Researcher: The target is a thioredoxin fold domain-containing protein from Flammeovirga: MFTLPTKLIQLRNNNHLREILDNNQKVILDFSTDWCPPCRVMEGTIANLTFELEGKAIVVKVDPEKFKDIADQYKIKGIPYFVGVVDNIESGRAHGIVPIQQLKNMINE

The starting design is a 79-residue minibinder: GDDDSEDEAFYEMLYNYMQYLFRQLSYDPRTGRYRELTEEERREFEEIFEDFRRRNNRDVDEFVERLERAVERIRARRQ

Folding the sequences together gives this model.
């Protein structure tokens, strides 16, 4: 039964992003909103991703409407958008409805 | 060709979303209880998915809207 509580981290503020990047070798940024239908389609994939990456990488949801400065920094165009970061260096990105292995590949998982 | 492979991947993602919704509906976070949806409860969702696949309908907004209406009906019955 799938009930283990691997929760998707919600970005709280800019300092929180720095903390995540500084304390975790592998990070996936999930630029998405709750109202976006393709983002809704990706909810299951992101839940599975977060579970499979437990102990290996951190997945963090970034609301690009709330964090426009961060979205601009990563040049996000359209959502959902996913950016892999390894050792504080962008390692890959993906856009839209994509399979879980493509997301893992962004961070060599 | 390439279009066939991309179509299969796209509809697999929609199918995965439908399955995710089944898990969400089956689980009551207040009590921790799990009750799978019955075949009758799943039927409306599966008919929507089959219709989209059969028609090669790629309108994600419509798909999400129709599935979420079905979710609302299930939640109302399980209240």
């Amino acid at each position: 039964m799938f009930t283990l509580p691997t929760k998707l981290i919600q970005l709280r503020n800019n300092n929180h992003l720095r903390e995540i990047l500084d304390n975790n070798q592998k990070v996936i940024l999930d630029f998405s909103t709750d109202w976006c239908p393709p983002c809704r389609v990706m909810e299951g994939t992101i839940a599975n991703l977060t579970f499979e990456l437990e102990g290996k990488a951190i997945v963090v949801k970034v609301d690009p409407e709330k964090f426009k400065d961060i979205a601009d920094q990563y040049k996000i165009k359209g959502i959902p958008y996913f950016v892999g970061v390894v050792d504080n260096i962008e390692s890959g990105r993906a856009h839209g409805i994509v399979p879980i292995q493509q997301l893992k590949n962004m961070i060599n998982e | 060709g390439d279009d066939d492979s991309e179509d299969e991947a796209f509809y697999e993602m929609l199918y995965n979303y439908m399955q995710y919704l089944f898990r969400q509906l089956s689980y009551d976070p207040r009590t921790g209880r799990y009750r799978e949806l019955t075949e009758e409860e799943r039927r409306e969702f599966e008919e929507i998915f089959e219709d989209f696949r059969r028609r090669n309908n790629r309108d994600v907004d419509e798909f999400v809207e129709r599935l979420e209406r079905a979710v609302e009906r299930i939640r109302a019955r399980r209240q």

How does it sit?

Modeller: The structures and binding effects, however plausible, are all computed rather than measured. On binder helix 1, M13 nestles against target T45, I97, V98 and P99, L14 meets target V41, Y17 covers target R40 and V41, and Y20 lies over target E43 and G44. On helix 3, V60 touches target P37, P38 and I97, D61 meets target P37, and V64 meets target P37 and R40. Binder E68 forms a salt bridge with that arginine.

Researcher: Does the binder replacement M13F weaken the interaction?

Modeller: Yes, it is predicted to weaken it greatly. Methionine fits against target T45 and I97 to P99, whereas phenylalanine yields no reliable pose, perhaps because a rigid ring cannot adapt to that space. The start remains our reference, the best design so far, on which replacements are made.

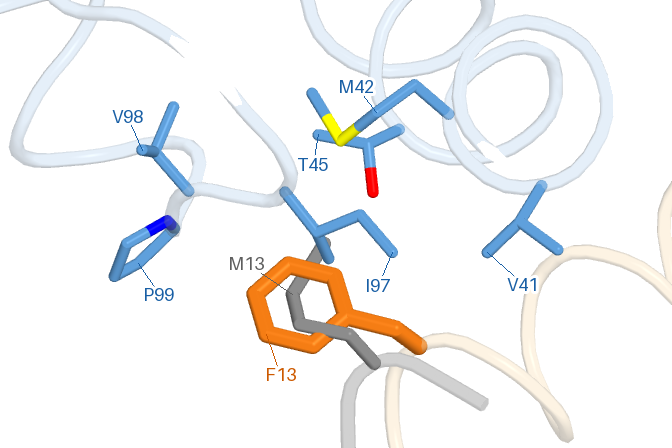
M13F near target T45 and I97 to P99, with the old side chain gray, the new one orange and target residues blue. Throughout, dashed lines are the polar contacts of just the one model drawn; only those that persist from model to model count as bonds in the text.

Researcher: After D61E, does the binder bind more or less avidly?

Modeller: More avidly, by prediction, so this becomes the reference. Both acids rest against target P37, and binder Y27 gains contact with target L4. The longer side chain may let the binder settle differently, though its own contacts don't explain the gain.

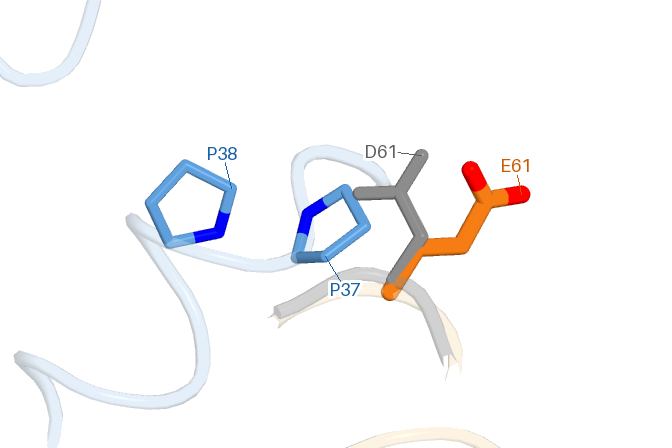
D61E beside target P37 and P38.

Researcher: What verdict would you give L14W, Y20D, Y34W and V64L together?

Modeller: Very unfavourable; predicted binding drops sharply. The old residues touch target V41, E43 and G44, F2, and P37 and R40, respectively, and the new design cannot be placed with confidence. Aspartate might repel target E43, or the larger side chains might crowd the interface, but neither effect is isolated.

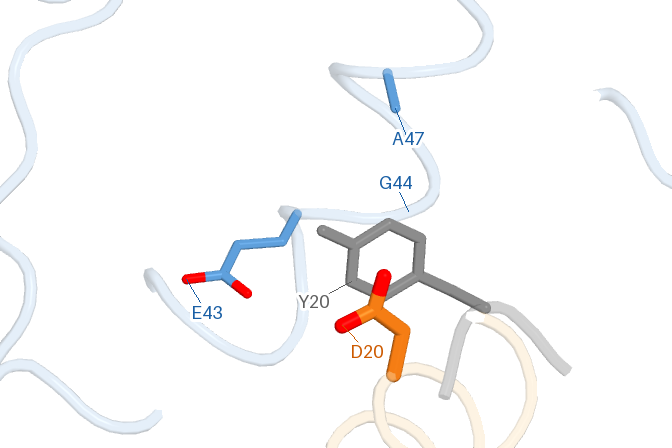
Y20D near target E43, G44 and A47.

Researcher: Does combining M13I, Y17E, Y20S and V60M weaken the interaction?

Modeller: Yes, severely in the prediction, and no dependable pose emerges. The original residues cover much of target P37 to T45 and the I97 loop. Removing both aromatic rings while reshaping two nonpolar contacts probably disrupts that fit.

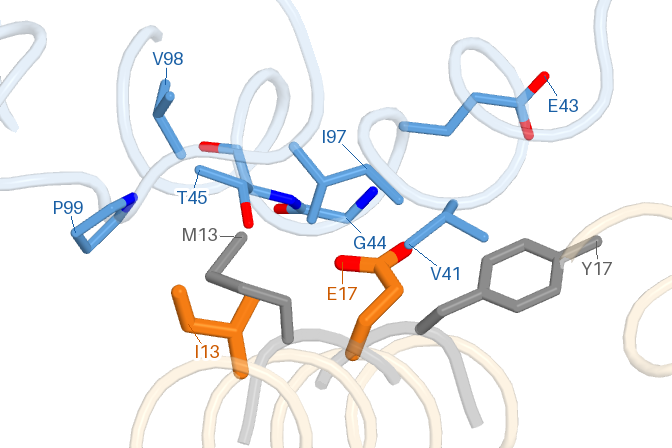
M13I and Y17E laid onto the earlier pose, near target V41, E43, T45 and I97.

Researcher: With M13Y, is binding more or less avid?

Modeller: Far less avid, as modelled. Methionine's contacts with target T45 and the I97 loop give way to an uncertain pose. As with phenylalanine, I suspect there is too little room for a ring.

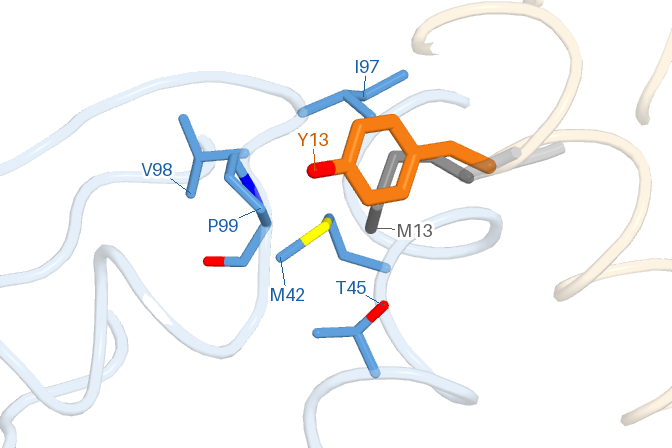
M13Y among target M42, T45 and I97 to P99.

Researcher: What is your verdict on R42K?

Modeller: Neutral; predicted binding is flat, and the reference stands. This helix 2 position keeps its positive charge, and neither side chain has lasting contact with the target.

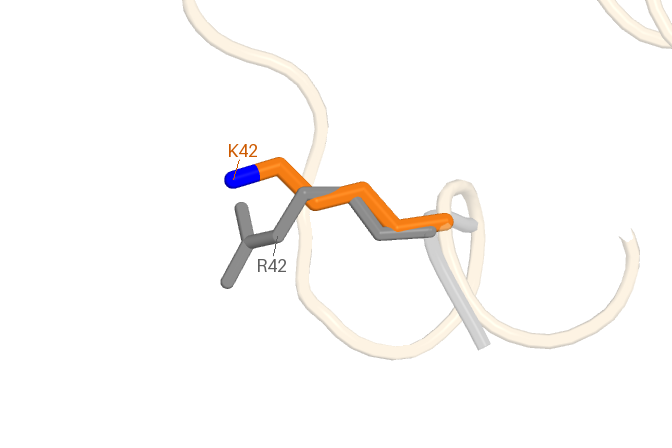
R42K, with no target residue close enough to draw.

Researcher: Does Y17W weaken the interaction?

Modeller: Yes, the expected loss is large. Tyrosine lies against target R40 and V41, while tryptophan leaves the binder without a credible placement. Its larger double ring may not fit this arrangement.

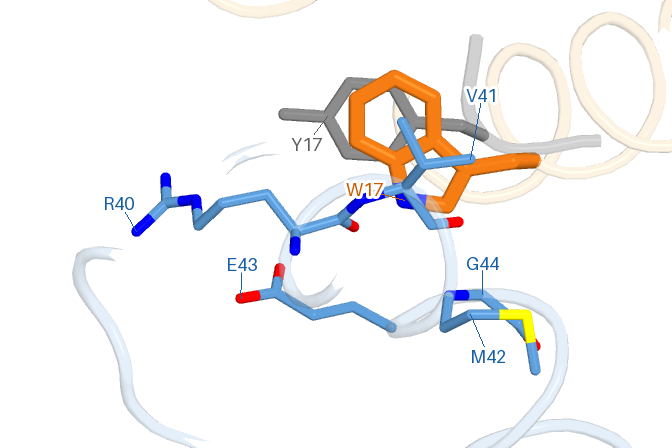
Y17W laid onto the earlier pose, beside target R40 to G44.

Researcher: After F10D, Y17W, E61L and E68I together, is binding more or less avid?

Modeller: Apparently neither; computed binding looks unchanged, so we keep the reference. The pose is different, however. Binder F10's glancing touch on target I97, Y17's packing on target R40 and V41, E61's contact with target P37 and E68's salt bridge all go, and none of the new residues steadily engages the target. This therefore doesn't show that tryptophan fits the original site.

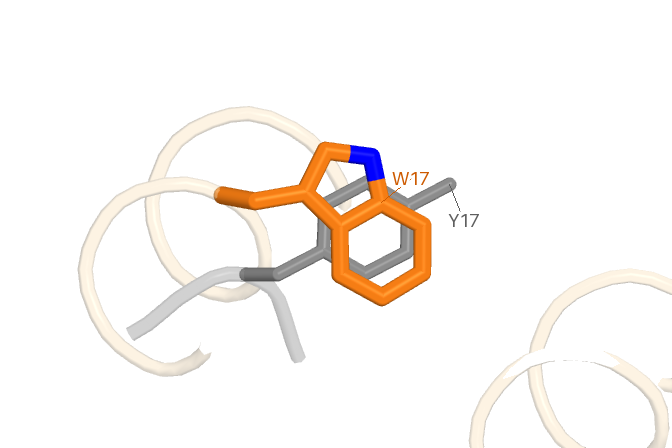
Y17W with the old binder laid onto the new pose and no target residue near enough to draw.

Researcher: How would you judge E61W?

Modeller: Strongly unfavourable; predicted binding falls steeply. Glutamate touches target P37, but tryptophan gives no trustworthy pose. Since aspartate also sits there, and leucine appears only in a different pose, I infer that this arrangement prefers a modest polar side chain.

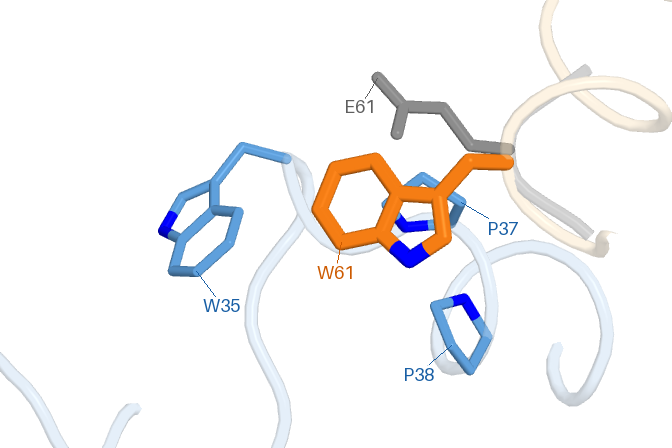
E61W beside target W35, P37 and P38.

Researcher: Does L14M weaken the interaction?

Modeller: No, the modelled interaction tightens, and this design becomes the reference. Methionine only grazes target V41, which leucine packs against, but binder F10 now packs against target I97, M13 against target M42, and N16 against target G44. An unbranched, flexible side chain may let the rest of helix 1 settle closer.

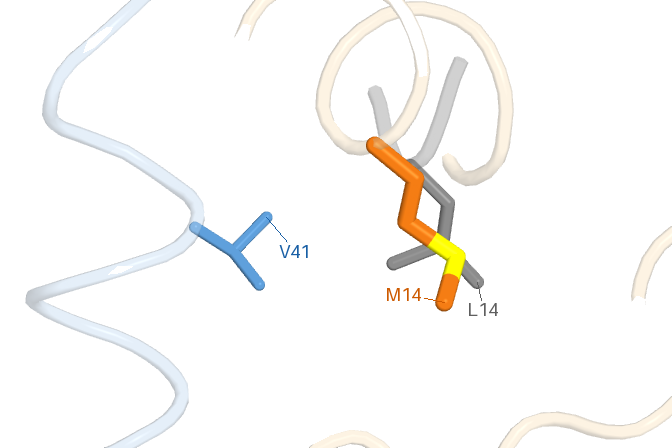
L14M next to target V41.

Researcher: After E46V, does it bind more or less avidly?

Modeller: Less avidly, the prediction suggests, so glutamate stays. Neither residue at this helix 2 position holds a target contact. Elsewhere, binder M14 gains packing with target V41 and I97, and Y27 with target P5, but F10 loses its packing on target I97, and N16 loses both target G44 and its hydrogen bond to target T45. The effect seems indirect, possibly reflecting valine's poorer fit in helices.

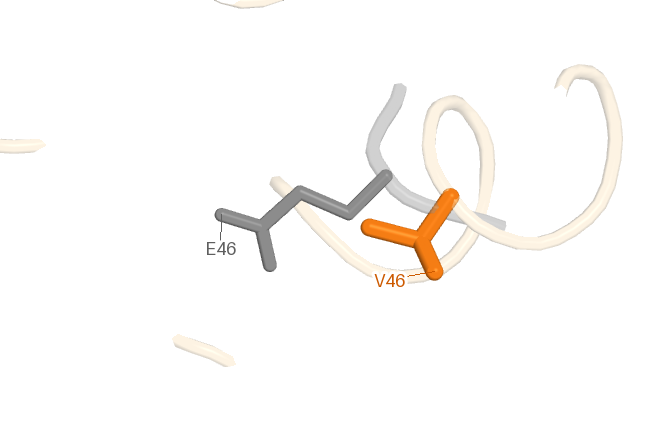
E46V, with no target residue within drawing range.

Researcher: What verdict would you give M13A, L25V, R43Q and R66L together?

Modeller: Favourable; predicted binding goes up, and all four enter the reference. Methionine packs against target M42, T45 and I97 to P99, whereas alanine just brushes target V41, M42, T45 and I97. Binder A9 now reaches target V98 and P99, and E12 reaches target P99, although V64 leaves target P37. The other three positions have no stable target contact before or after. A small residue may let helix 1 approach the loop, but alanine cannot be credited alone.

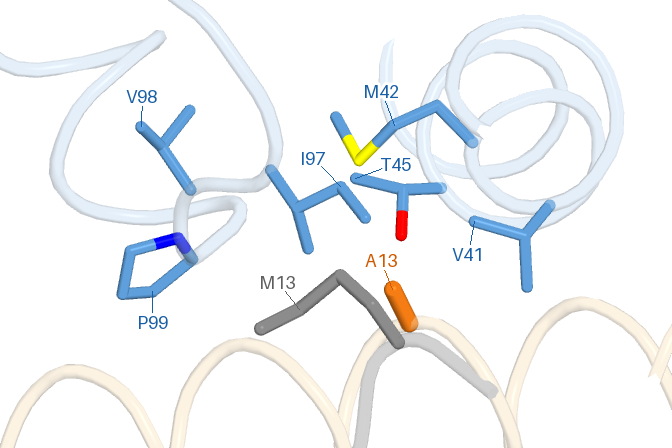
M13A among target V41, M42, T45 and I97 to P99.

Researcher: Does E36P weaken the interaction?

Modeller: No, the predicted interaction is essentially unaffected, and proline is not kept. Neither residue in this binder loop steadily touches the target. Binder R23 gains a hydrogen bond to target N48 while Y27 loses target F2, changes that may offset each other.

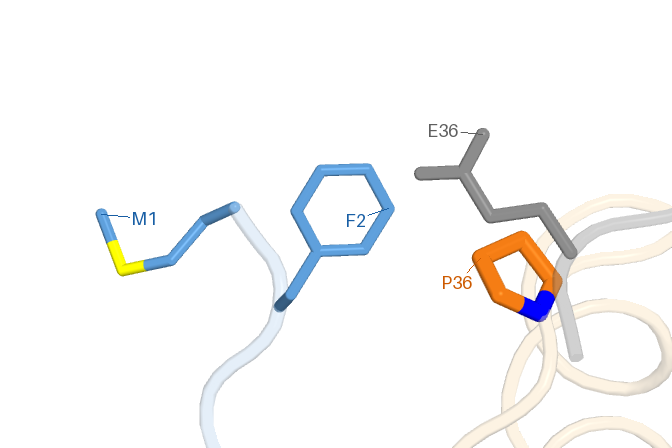
E36P near target M1 and F2.

Researcher: With A9Y, Y17S, Y34N and F63Y, is binding more or less avid?

Modeller: Much less avid, as computed. Binder position 9 still meets target V98 and P99, but position 17 keeps only target V41, losing R40. Binder positions 34 and 27 both lose target F2, and positions 63 and 64 lose target V41. Thinner packing across several patches plausibly explains the drop, without singling out one replacement.

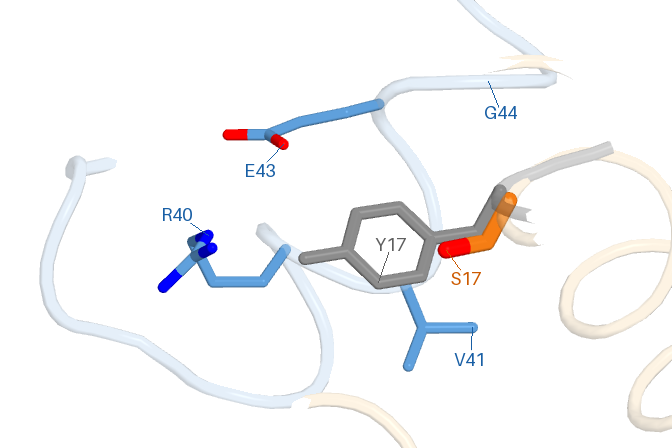
Y17S beside target R40, V41, E43 and G44.

Researcher: And your verdict on Y27Q?

Modeller: Neutral; expected binding is level, and the reference keeps tyrosine. Glutamine gives up the ring's contacts with target F2 and L4, while binder R23 gains a hydrogen bond to target N48. Either that compensates, or the ring contributes little.

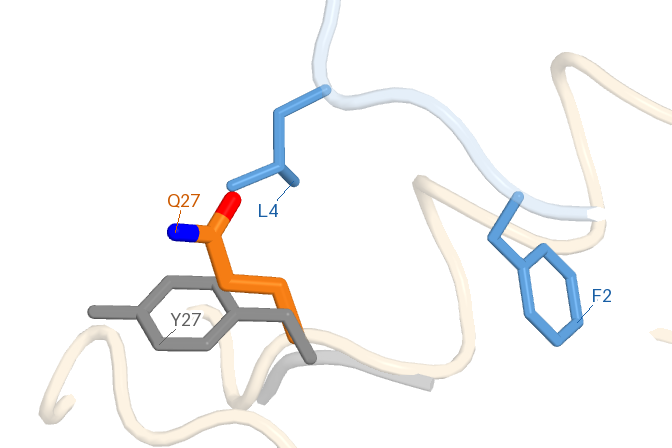
Y27Q near target F2 and L4.

Researcher: Does R30K weaken the interaction?

Modeller: No, it is predicted to stay much the same, so the reference holds. One positive residue replaces another in a binder loop, and neither makes a persistent target contact.

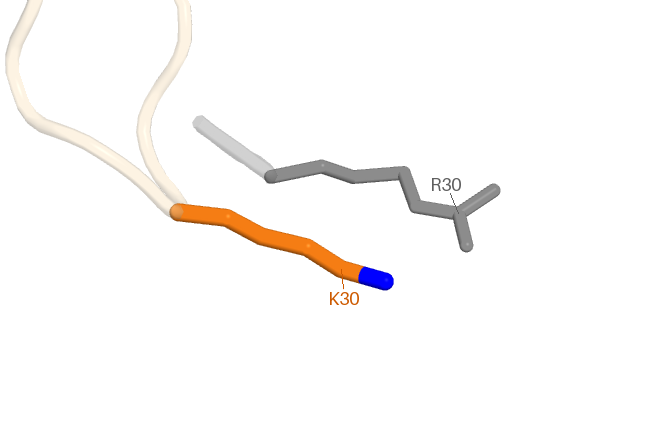
R30K with the old binder laid onto the new pose and no target residue close enough to show.

Researcher: After Q19N, does it bind more or less avidly?

Modeller: Apparently neither; modelled binding looks unchanged, and glutamine stays. Although on helix 1, neither amide consistently reaches the target. Binder Y27 loses target L4 at no evident cost.

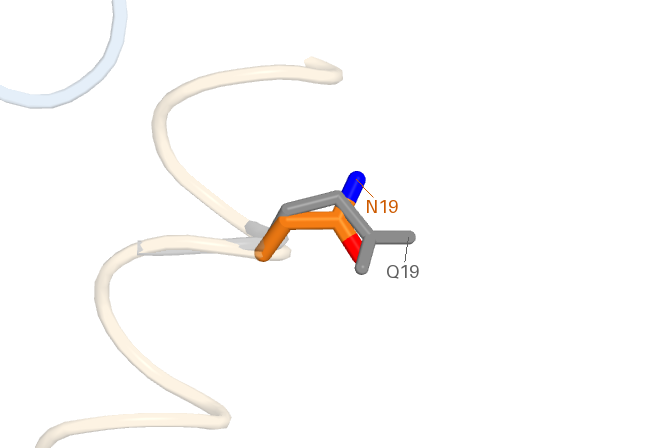
Q19N, with no target residue near enough to appear.

Researcher: What verdict would you give A13R?

Modeller: Very unfavourable; predicted binding goes far down. Alanine lightly touches target V41, M42, T45 and I97, while arginine produces no convincing pose. A long, charged side chain probably suits this confined, largely nonpolar site poorly.

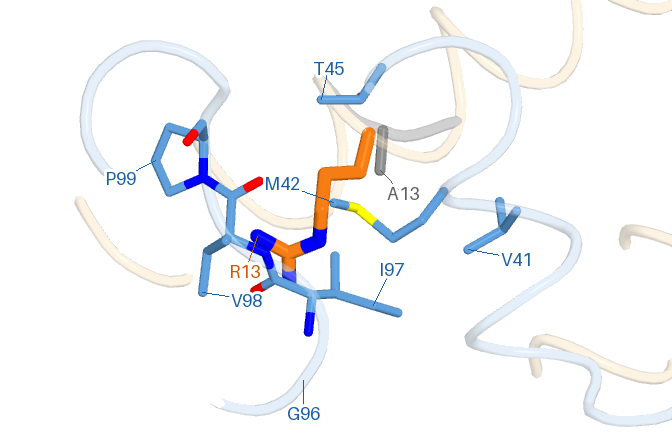
A13R laid onto the earlier pose, among target V41, M42, T45 and G96 to P99.

Researcher: Do F10M, N16P, Y20M and E36W together weaken the interaction?

Modeller: Yes, greatly by prediction, leaving no reliable pose. In the reference, binder F10 meets target I97, N16 lies against target G44 and T45 and hydrogen-bonds to the latter, and Y20 covers target E43, G44 and A47. Binder E36 has no regular contact. Proline cannot make that hydrogen bond and may distort helix 1, but the other replacements could contribute.

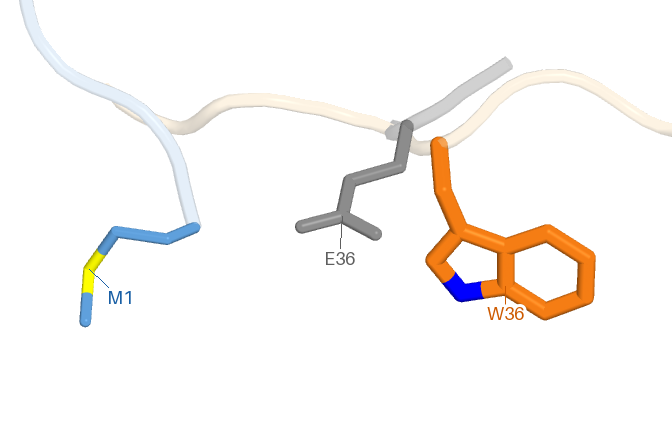
E36W laid onto the earlier pose, near target M1.

Researcher: Which design is best overall?

Modeller: The one carrying D61E, L14M, M13A, L25V, R43Q and R66L. It is predicted to bind far better than the start, with a confidently modelled interface: GDDDSEDEAFYEAMYNYMQYLFRQVSYDPRTGRYRELTEEERQEFEEIFEDFRRRNNRDVEEFVELLERAVERIRARRQ

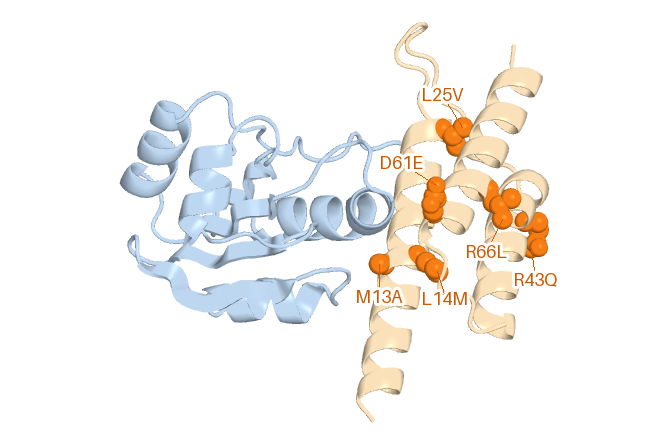
The final complex, with the target pale blue, the binder pale orange and side chains that differ from the start as orange spheres.

Researcher: So what does this target want from a binder?

Modeller: The predictions favour two helices fitted closely over target P37 to A47 and the I97 loop. On binder helix 1, they favour small alanine at 13, at least alongside its accompanying replacements, and flexible methionine at 14. Binder A9, F10 and E12 cover the target loop, with E12 hydrogen-bonding to the backbone of target I100. Binder N16 offers an amide to target T45, and tyrosines at 17 and 20 lie along the target helix.

On helix 3, the favoured design places nonpolar V60, F63 and V64 around target V41, glutamate at 61 against target P37, and acidic E68 opposite target R40. Binder loop residues Y27 and Y34 cover target F2, though Y27 appears dispensable. Many of these positions are never changed alone, so their individual needs are less certain.

The predictions argue against aromatic rings or arginine at binder position 13, tryptophan at 17 or 61 in this pose, and valine at 46. More tentatively, they favour keeping the helix 1 tyrosines and leaving proline out of that helix.